Engineer: The target is an N-acetyltransferase from Hymenobacter: MLTQICRRRSPAAPQTPPFVLQPPTNQSLPMSIQHDSAAHRFTATQPEGTGELVYELPKTGVIDFVHTFVDEALRGQGVADELARAGLAYARAQHLKARTTCSFMASFAQRHHAEYADVLAA

The starting nanobody, numbered sequentially along its chain: QVQLQESGGGLVQAGGSLRLSCAASGSTFSRYERTWYRQAPGKQREWVATMINGRITLYASSVEGRFTLSRDNAKNTVYLQMNSLKPEDTAVYYCNLTLRGRDYWGQGTQVTVSS

The two are predicted to dock like this:
């Protein structure tokens, strides 16, 4: 185990072109986050970059959020918080108990404990 | 007390579309999860899609690209637009509202997709 290092930003900044067109559909809210259950990750994708939340399934009934990462171009837009909400909503939807090995997720869960007590309780 | 009412289910041919509605009675709330689940006979209940705080949408991989969540805040209603329906989408669809960790459920609406 495990020192996990939960990074909320990408080490790689310069991939996104500066020019961004207004997409016709999901430019508006709500934001869409893709869940890849085979890869155990949630991904927020924008033209400027990505954010991701990675989890493990250490035993039946338990999900552990182990890594959070957001490209620098997306910082300041609440992307990590949106990923955290997506992950915890998924845990609720699947009747899983959530662990937060990732320090960002642990902090998020603490700040929003009343909203997620049902998935965070042991 | 919050009550949820689903509507919009029915019989449709494969390839067709339906729009489900989930109306919530009671106070407007700013922090919530509105979730659609479905359950086919003999199968476990399956998560379909979730809208978080009216802003974030999540979709199960089996429906992504075909189903779209939307909302009408004036009517306190969340919609599930279901396009390109397949026989395997046949199920009872349940609306759920999670508010401060408490769940509220509708009674479900039947969707039947014929081949």
């Amino acid at each position: 185990m495990l020192t996990q290092i939960c990074r909320r930003r990408s080490p790689a900044a310069p991939q996104t072109p500066p020019f961004v067109l207004q997409p016709p559909t999901n430019q508006s809210l709500p934001m869409s986050i893709q869940h890849d259950s085979a890869a155990h990750r949630f991904t927020a994708t924008q033209p400027e970059g990505t954010g991701e939340l990675v989890y493990e399934l250490p035993k039946t009934g338990v999900i552990d959020f182990v890594h959070t990462f957001v490209d620098e171009a997306l910082r300041g837009q609440g992307v990590a918080d949106e990923l955290a909400r997506a992950g915890l909503a998924y845990a609720r939807a699947q009747h899983l108990k959530a662990r937060t090995t990732c320090s960002f997720m642990a902090s998020f869960a603490q700040r929003h404990h009343a909203e997620y007590a049902d998935v965070l309780a042991a | 007390q919050v009550q949820l009412q689903e509507s919009g289910g029915g019989l449709v041919q494969a390839g067709g579309s339906l729009r489900l509605s989930c109306a919530a009675s009671g106070s407007t709330f700013s922090r919530y999860e509105r979730t659609w689940y479905r359950q086919a006979p003999g199968k476990q209940r399956e998560w379909v899609a979730t809208m978080i705080n009216g802003r974030i949408t999540l979709y199960a991989s089996s429906v992504e690209g075909r189903f779209t969540l939307s909302r009408d805040n004036a009517k306190n209603t969340v919609y599930l637009q279901m396009n390109s329906l397949k026989p395997e989408d046949t199920a009872v669809y349940y609306c759920n509202l999670t508010l401060r960790g408490r769940d509220y459920w509708g009674q479900g609406t039947q969707v039947t997709v014929s081949s």

Analyst: All structures and binding outcomes here are computed predictions, not measurements.

Engineer: Up, down or flat: predicted binding after mutating the binder's glutamate 33 to phenylalanine?

Analyst: Far down. In CDR1, Glu33 rests against the target's helical Ala89 and forms a salt bridge with its Arg92. Phenylalanine adds bulk and removes the charge, either of which could explain why no reliable pose emerges. The starting design stays.

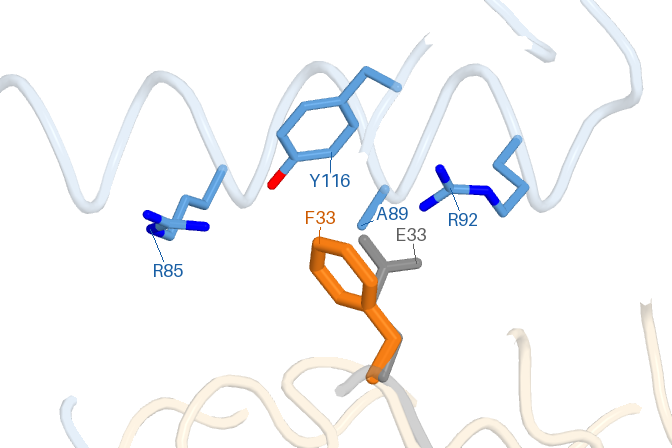
Glutamate 33 to phenylalanine, overlaid on the earlier pose near target Ala89 and Arg92, with the old side chain gray, the new orange and the target blue. Dashes in these pictures mark polar contacts in a single prediction; the text goes by what most predictions agree on, which may be fewer bonds.

Engineer: Is modelled binding worse or better with arginine 55 to lysine and arginine 100 to glutamate?

Analyst: Better, so this becomes the running best. In CDR2, Arg55 makes a backbone hydrogen bond to target Met31, whereas Lys55 pairs its charge with target Glu82. Position 100, in CDR3, only grazes target Ala114 and Glu115 either way. The salt bridge is the likelier cause, though the mutations arrive together.

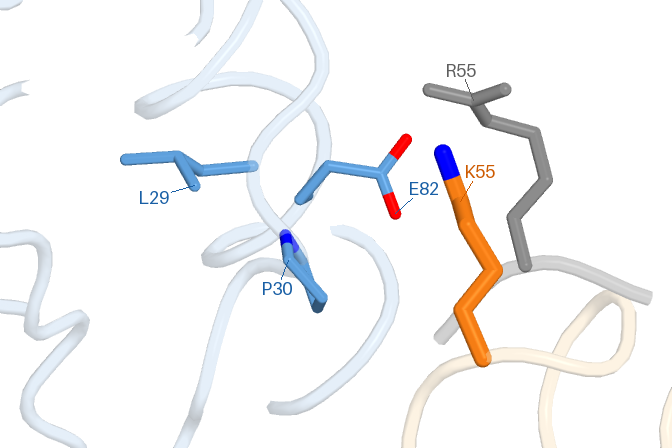
Arginine 55 to lysine, with target Leu29, Pro30 and Glu82.

Engineer: Before I order arginine 31 to threonine with glycine 101 to alanine, are they predicted to hurt binding?

Analyst: No, they help, and both carry forward. Thr31 gives up a salt bridge to target Glu115, but also removes a positive charge near target Arg85. Gly101 only brushes Glu115, while Ala101 hydrogen-bonds to it backbone to backbone and packs against target Asp118. Less repulsion, a better-seated CDR3, or both could be responsible.

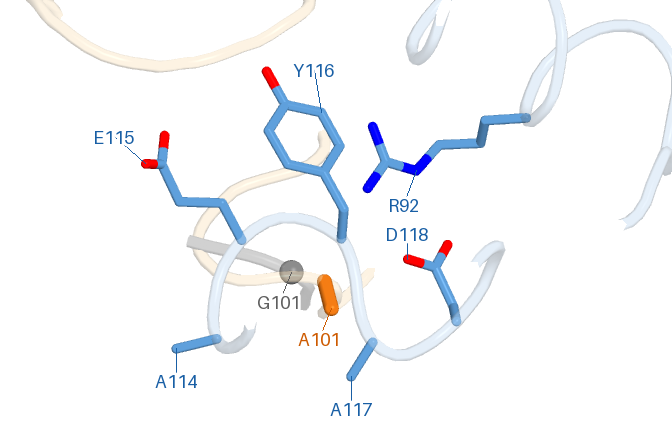
Glycine 101 to alanine, with target Arg92, Glu115 and Asp118.

Engineer: Is predicted binding gained or reduced with threonine 50 to methionine, isoleucine 56 to valine and alanine 101 to lysine?

Analyst: Greatly reduced, so none is kept. Met50 reaches target Ala89, Val56 keeps the contacts with target Ile33 and Glu82, and Lys101 still meets Asp118 but loses the backbone bond. The pose shifts. The binder's Tyr37 and Thr57 gain hydrogen bonds, but its Glu33 leaves Ala89 and Arg92, and its Trp47 leaves target Ala93. Those losses may outweigh the gains, with no single mutation clearly to blame.

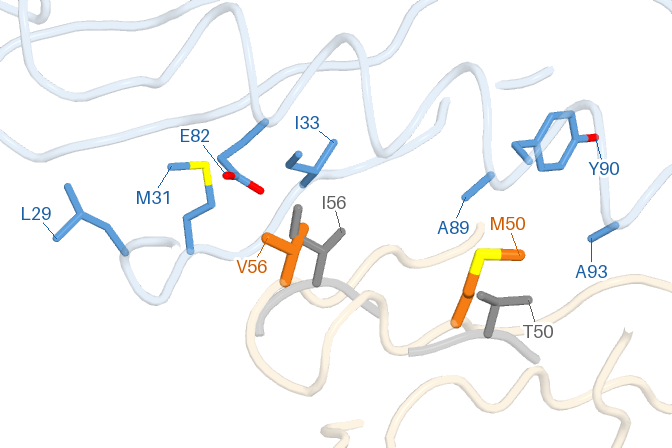
Isoleucine 56 to valine and threonine 50 to methionine, with target Ile33, Glu82, Ala89 and Ala93.

Engineer: Threonine 98 to valine: does predicted binding go up, down or stay flat?

Analyst: About flat, and Thr98 stays. These similarly shaped side chains both lie against target Arg92, which suggests that the hydroxyl contributes little.

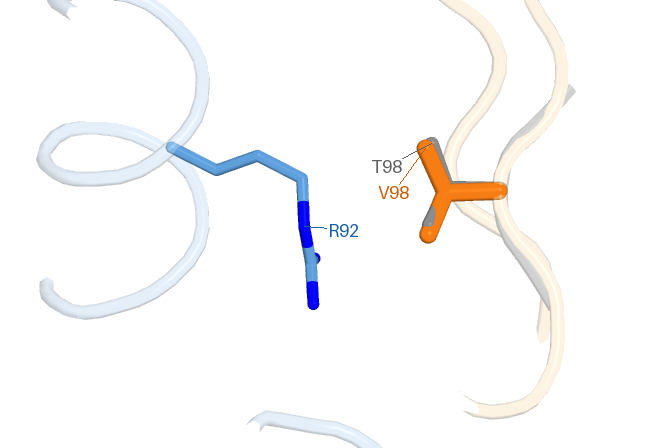
Threonine 98 to valine, beside target Arg92.

Engineer: Is binding expected to be worse or better with threonine 98 to aspartate and alanine 101 to tyrosine?

Analyst: Much worse, with no dependable pose, so both are dropped. Aspartate might seem a natural partner for target Arg92, but it replaces a branched side chain that packs there. Tyrosine may crowd the spot where Ala101 meets target Glu115 and Asp118. Either could be the problem.

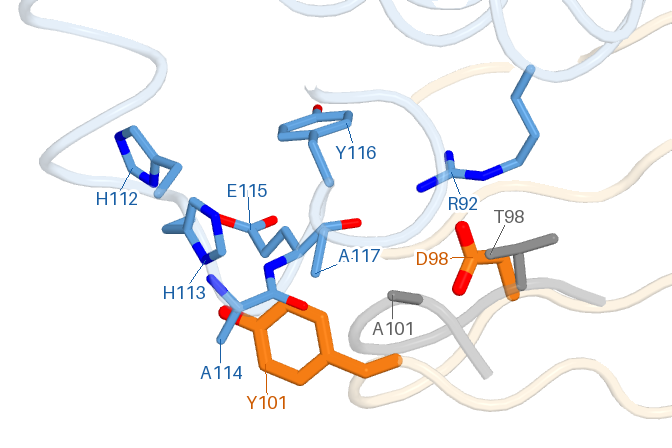
Alanine 101 to tyrosine and threonine 98 to aspartate, overlaid on the earlier pose near target Arg92 and Glu115.

Engineer: Before glutamate 33 to tryptophan and glutamate 100 to isoleucine go on the order sheet, do they hurt predicted binding?

Analyst: Yes, badly. No convincing complex forms, and the running best stands. Glu100 is peripheral, while Glu33 holds the salt bridge to target Arg92. Since phenylalanine alone also fares poorly there, tryptophan is the stronger suspect.

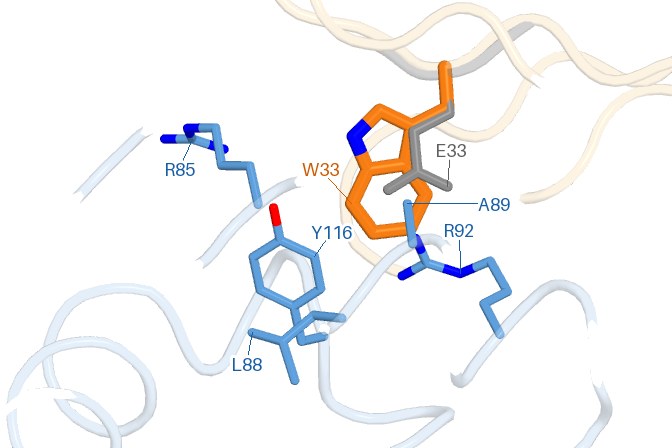
Glutamate 33 to tryptophan, overlaid on the earlier pose near target Ala89 and Arg92.

Engineer: Is modelled binding gained or reduced with threonine 31 to asparagine and alanine 101 to arginine?

Analyst: Sharply reduced, with no trustworthy pose, so neither stays. Thr31 has little contact to lose. Arginine could in principle pair with target Glu115 or Asp118, but it may be too long for Ala101's place, or repelled by target Arg92. The two mutations can't be separated.

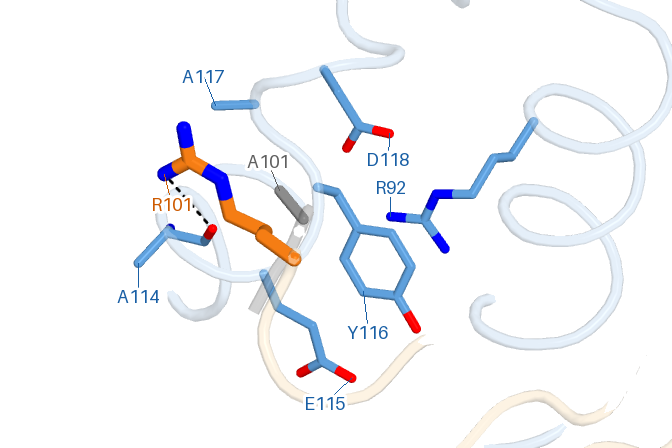
Alanine 101 to arginine, with target Arg92, Glu115 and Asp118.

Engineer: Up, down or flat in the prediction for threonine 50 to isoleucine?

Analyst: Up, making a new running best. Thr50 in CDR2 scarcely reaches target Ala93, while Ile50 packs against Ala89. The binder's Lys55 also gains a backbone bond to target Met31. A branched hydrophobic side chain plausibly covers this alanine-rich helix face better. Methionine reaches Ala89 too, but its two accompanying mutations prevent a fair comparison.

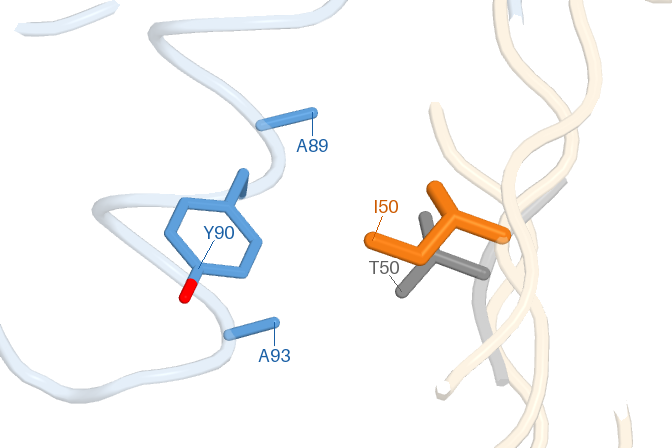
Threonine 50 to isoleucine, with target Ala89, Tyr90 and Ala93.

Engineer: Is predicted binding worse or better with isoleucine 56 to valine, threonine 57 to valine and aspartate 103 to glutamine?

Analyst: Better, and all three carry forward. Val56 keeps target Ile33 but loses Glu82, Val57 only skims Ile33, and Lys55 loses its backbone bond. Asp103 has no steady contact, whereas Gln103 brushes target Arg92 and Asp118. Removing a negative charge near Asp118 might help, but the contacts don't really explain the gain.

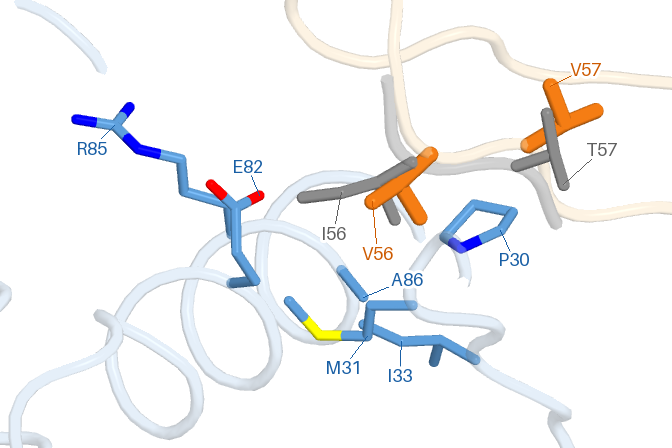
Isoleucine 56 to valine and threonine 57 to valine, with target Met31, Ile33 and Glu82.

Engineer: Before I order glutamate 33 to tyrosine with isoleucine 50 to lysine, should I expect binding to suffer?

Analyst: Yes, severely. No credible pose is predicted, and both are discarded. Tyrosine removes the charge that pairs with target Arg92, and lysine puts a charge where Ile50 covers target Ala89. Either could disrupt this patch.

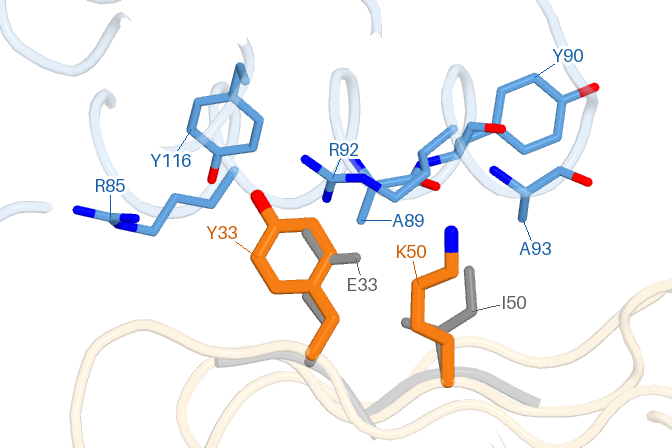
Glutamate 33 to tyrosine and isoleucine 50 to lysine, overlaid on the earlier pose near target Ala89 and Arg92.

Engineer: Is predicted binding gained or reduced with leucine 58 to methionine and alanine 101 to asparagine?

Analyst: Neither; it's about the same, so the running best holds. Met58 keeps leucine's contacts with target Phe42 and Ala86 and adds Ile33 and His35. Asn101 stays against target Asp118 and hydrogen-bonds to the backbone of Ala114. The binder's residues 55 to 57 gain contacts too, so a busier interface need not be a better one.

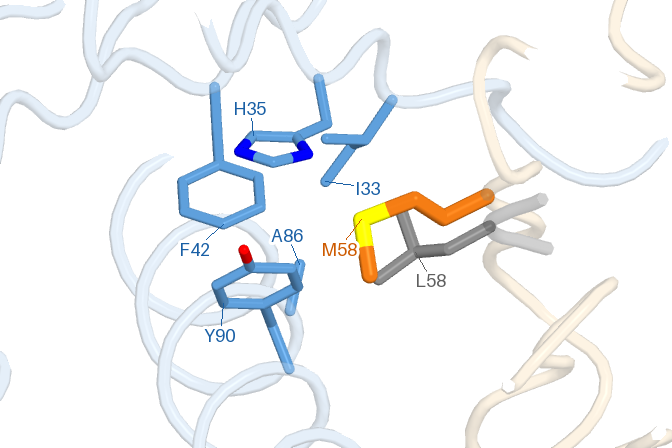
Leucine 58 to methionine, with target Ile33, His35, Phe42 and Ala86.

Engineer: Up, down or flat for modelled binding after valine 57 to leucine, leucine 58 to alanine and threonine 98 to glycine?

Analyst: Far down, without a reliable pose, and nothing is kept. Val57 is marginal, but Leu58 packs against target Phe42 and Ala86, and Thr98 against Arg92. Shrinking both probably strips away useful packing, though no mutation is isolated.

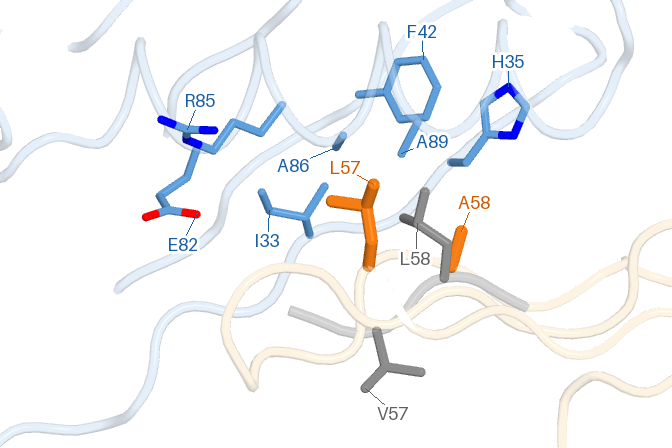
Leucine 58 to alanine and valine 57 to leucine, overlaid on the earlier pose near target Ile33, Phe42 and Ala86.

Engineer: Is predicted binding worse or better with isoleucine 52 to aspartate and alanine 101 to isoleucine?

Analyst: Far worse, so both go. Ile52 in CDR2 spans target Arg85, Ala86 and Ala89. Asp52 gains a salt bridge to Arg85 but abandons both alanines, while Ile101 adds target Ala117 to its Asp118 contact. The pose moves, parting the binder's Lys55 from Glu82 and its Leu58 from Ala86. The new charge pair may be a poor trade for hydrophobic cover, though the bulk at 101 could also matter.

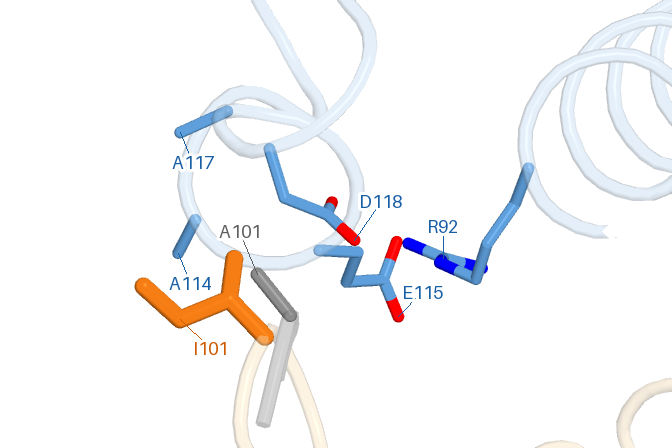
Alanine 101 to isoleucine, with target Glu115, Ala117 and Asp118.

Engineer: Before I order glutamate 100 to arginine, does it hurt predicted binding?

Analyst: No, it's essentially neutral, and Glu100 stays. Both residues only graze target Ala114 and Glu115. Since this restores the original arginine, it suggests that Lys55 drives the earlier paired gain, although the surrounding sequence now differs.

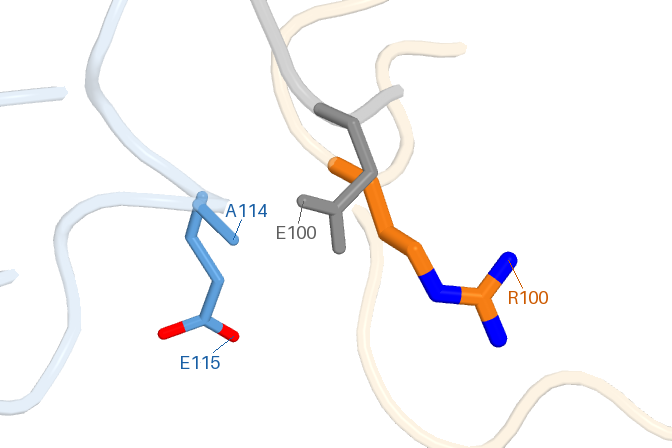
Glutamate 100 to arginine, with target Ala114 and Glu115.

Engineer: Is binding expected to be gained or reduced with glutamate 100 to lysine?

Analyst: Neither; it's about unchanged, and Glu100 remains. Lysine makes the same glancing contacts, probably too slight for its charge to matter.

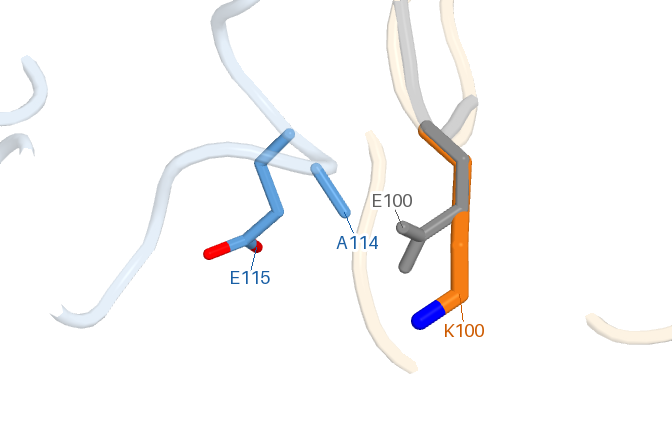
Glutamate 100 to lysine, with target Ala114 and Glu115.

Engineer: Which design is best overall?

Analyst: The one carrying Thr31, Ile50, Lys55, Val56, Val57, Glu100, Ala101 and Gln103. It has a confidently modelled interface and is predicted to bind far better than the start: QVQLQESGGGLVQAGGSLRLSCAASGSTFSTYERTWYRQAPGKQREWVAIMINGKVVLYASSVEGRFTLSRDNAKNTVYLQMNSLKPEDTAVYYCNLTLEARQYWGQGTQVTVSS

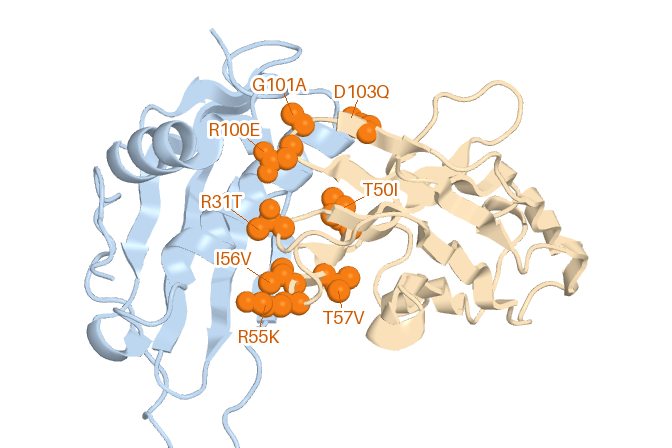
The final complex, with the target pale blue, the binder pale orange and the mutated side chains as orange spheres.

Engineer: What does this target want from a binder?

Analyst: The predictions favor hydrophobic cover along the target helix from Glu82 to Gln94. The binder's Ile50 and Ile52 cover the patch around Ala89, while its framework Tyr37 and Trp47 meet Ala93. Leucine or methionine at binder position 58 reaches target Phe42 and Ala86, and Val56 meets target Ile33. Two charge pairs accompany this packing: binder Glu33 with target Arg92, and binder Lys55 with target Glu82.

In CDR3, the predictions favor threonine or valine at 98 and a compact residue such as alanine or asparagine at 101, while 100 accepts either charge. They argue against aromatics at 33. Charges at 50 or 52, aspartate or glycine at 98, alanine at 58 and bulky residues at 101 also look risky, though each appears only alongside other mutations.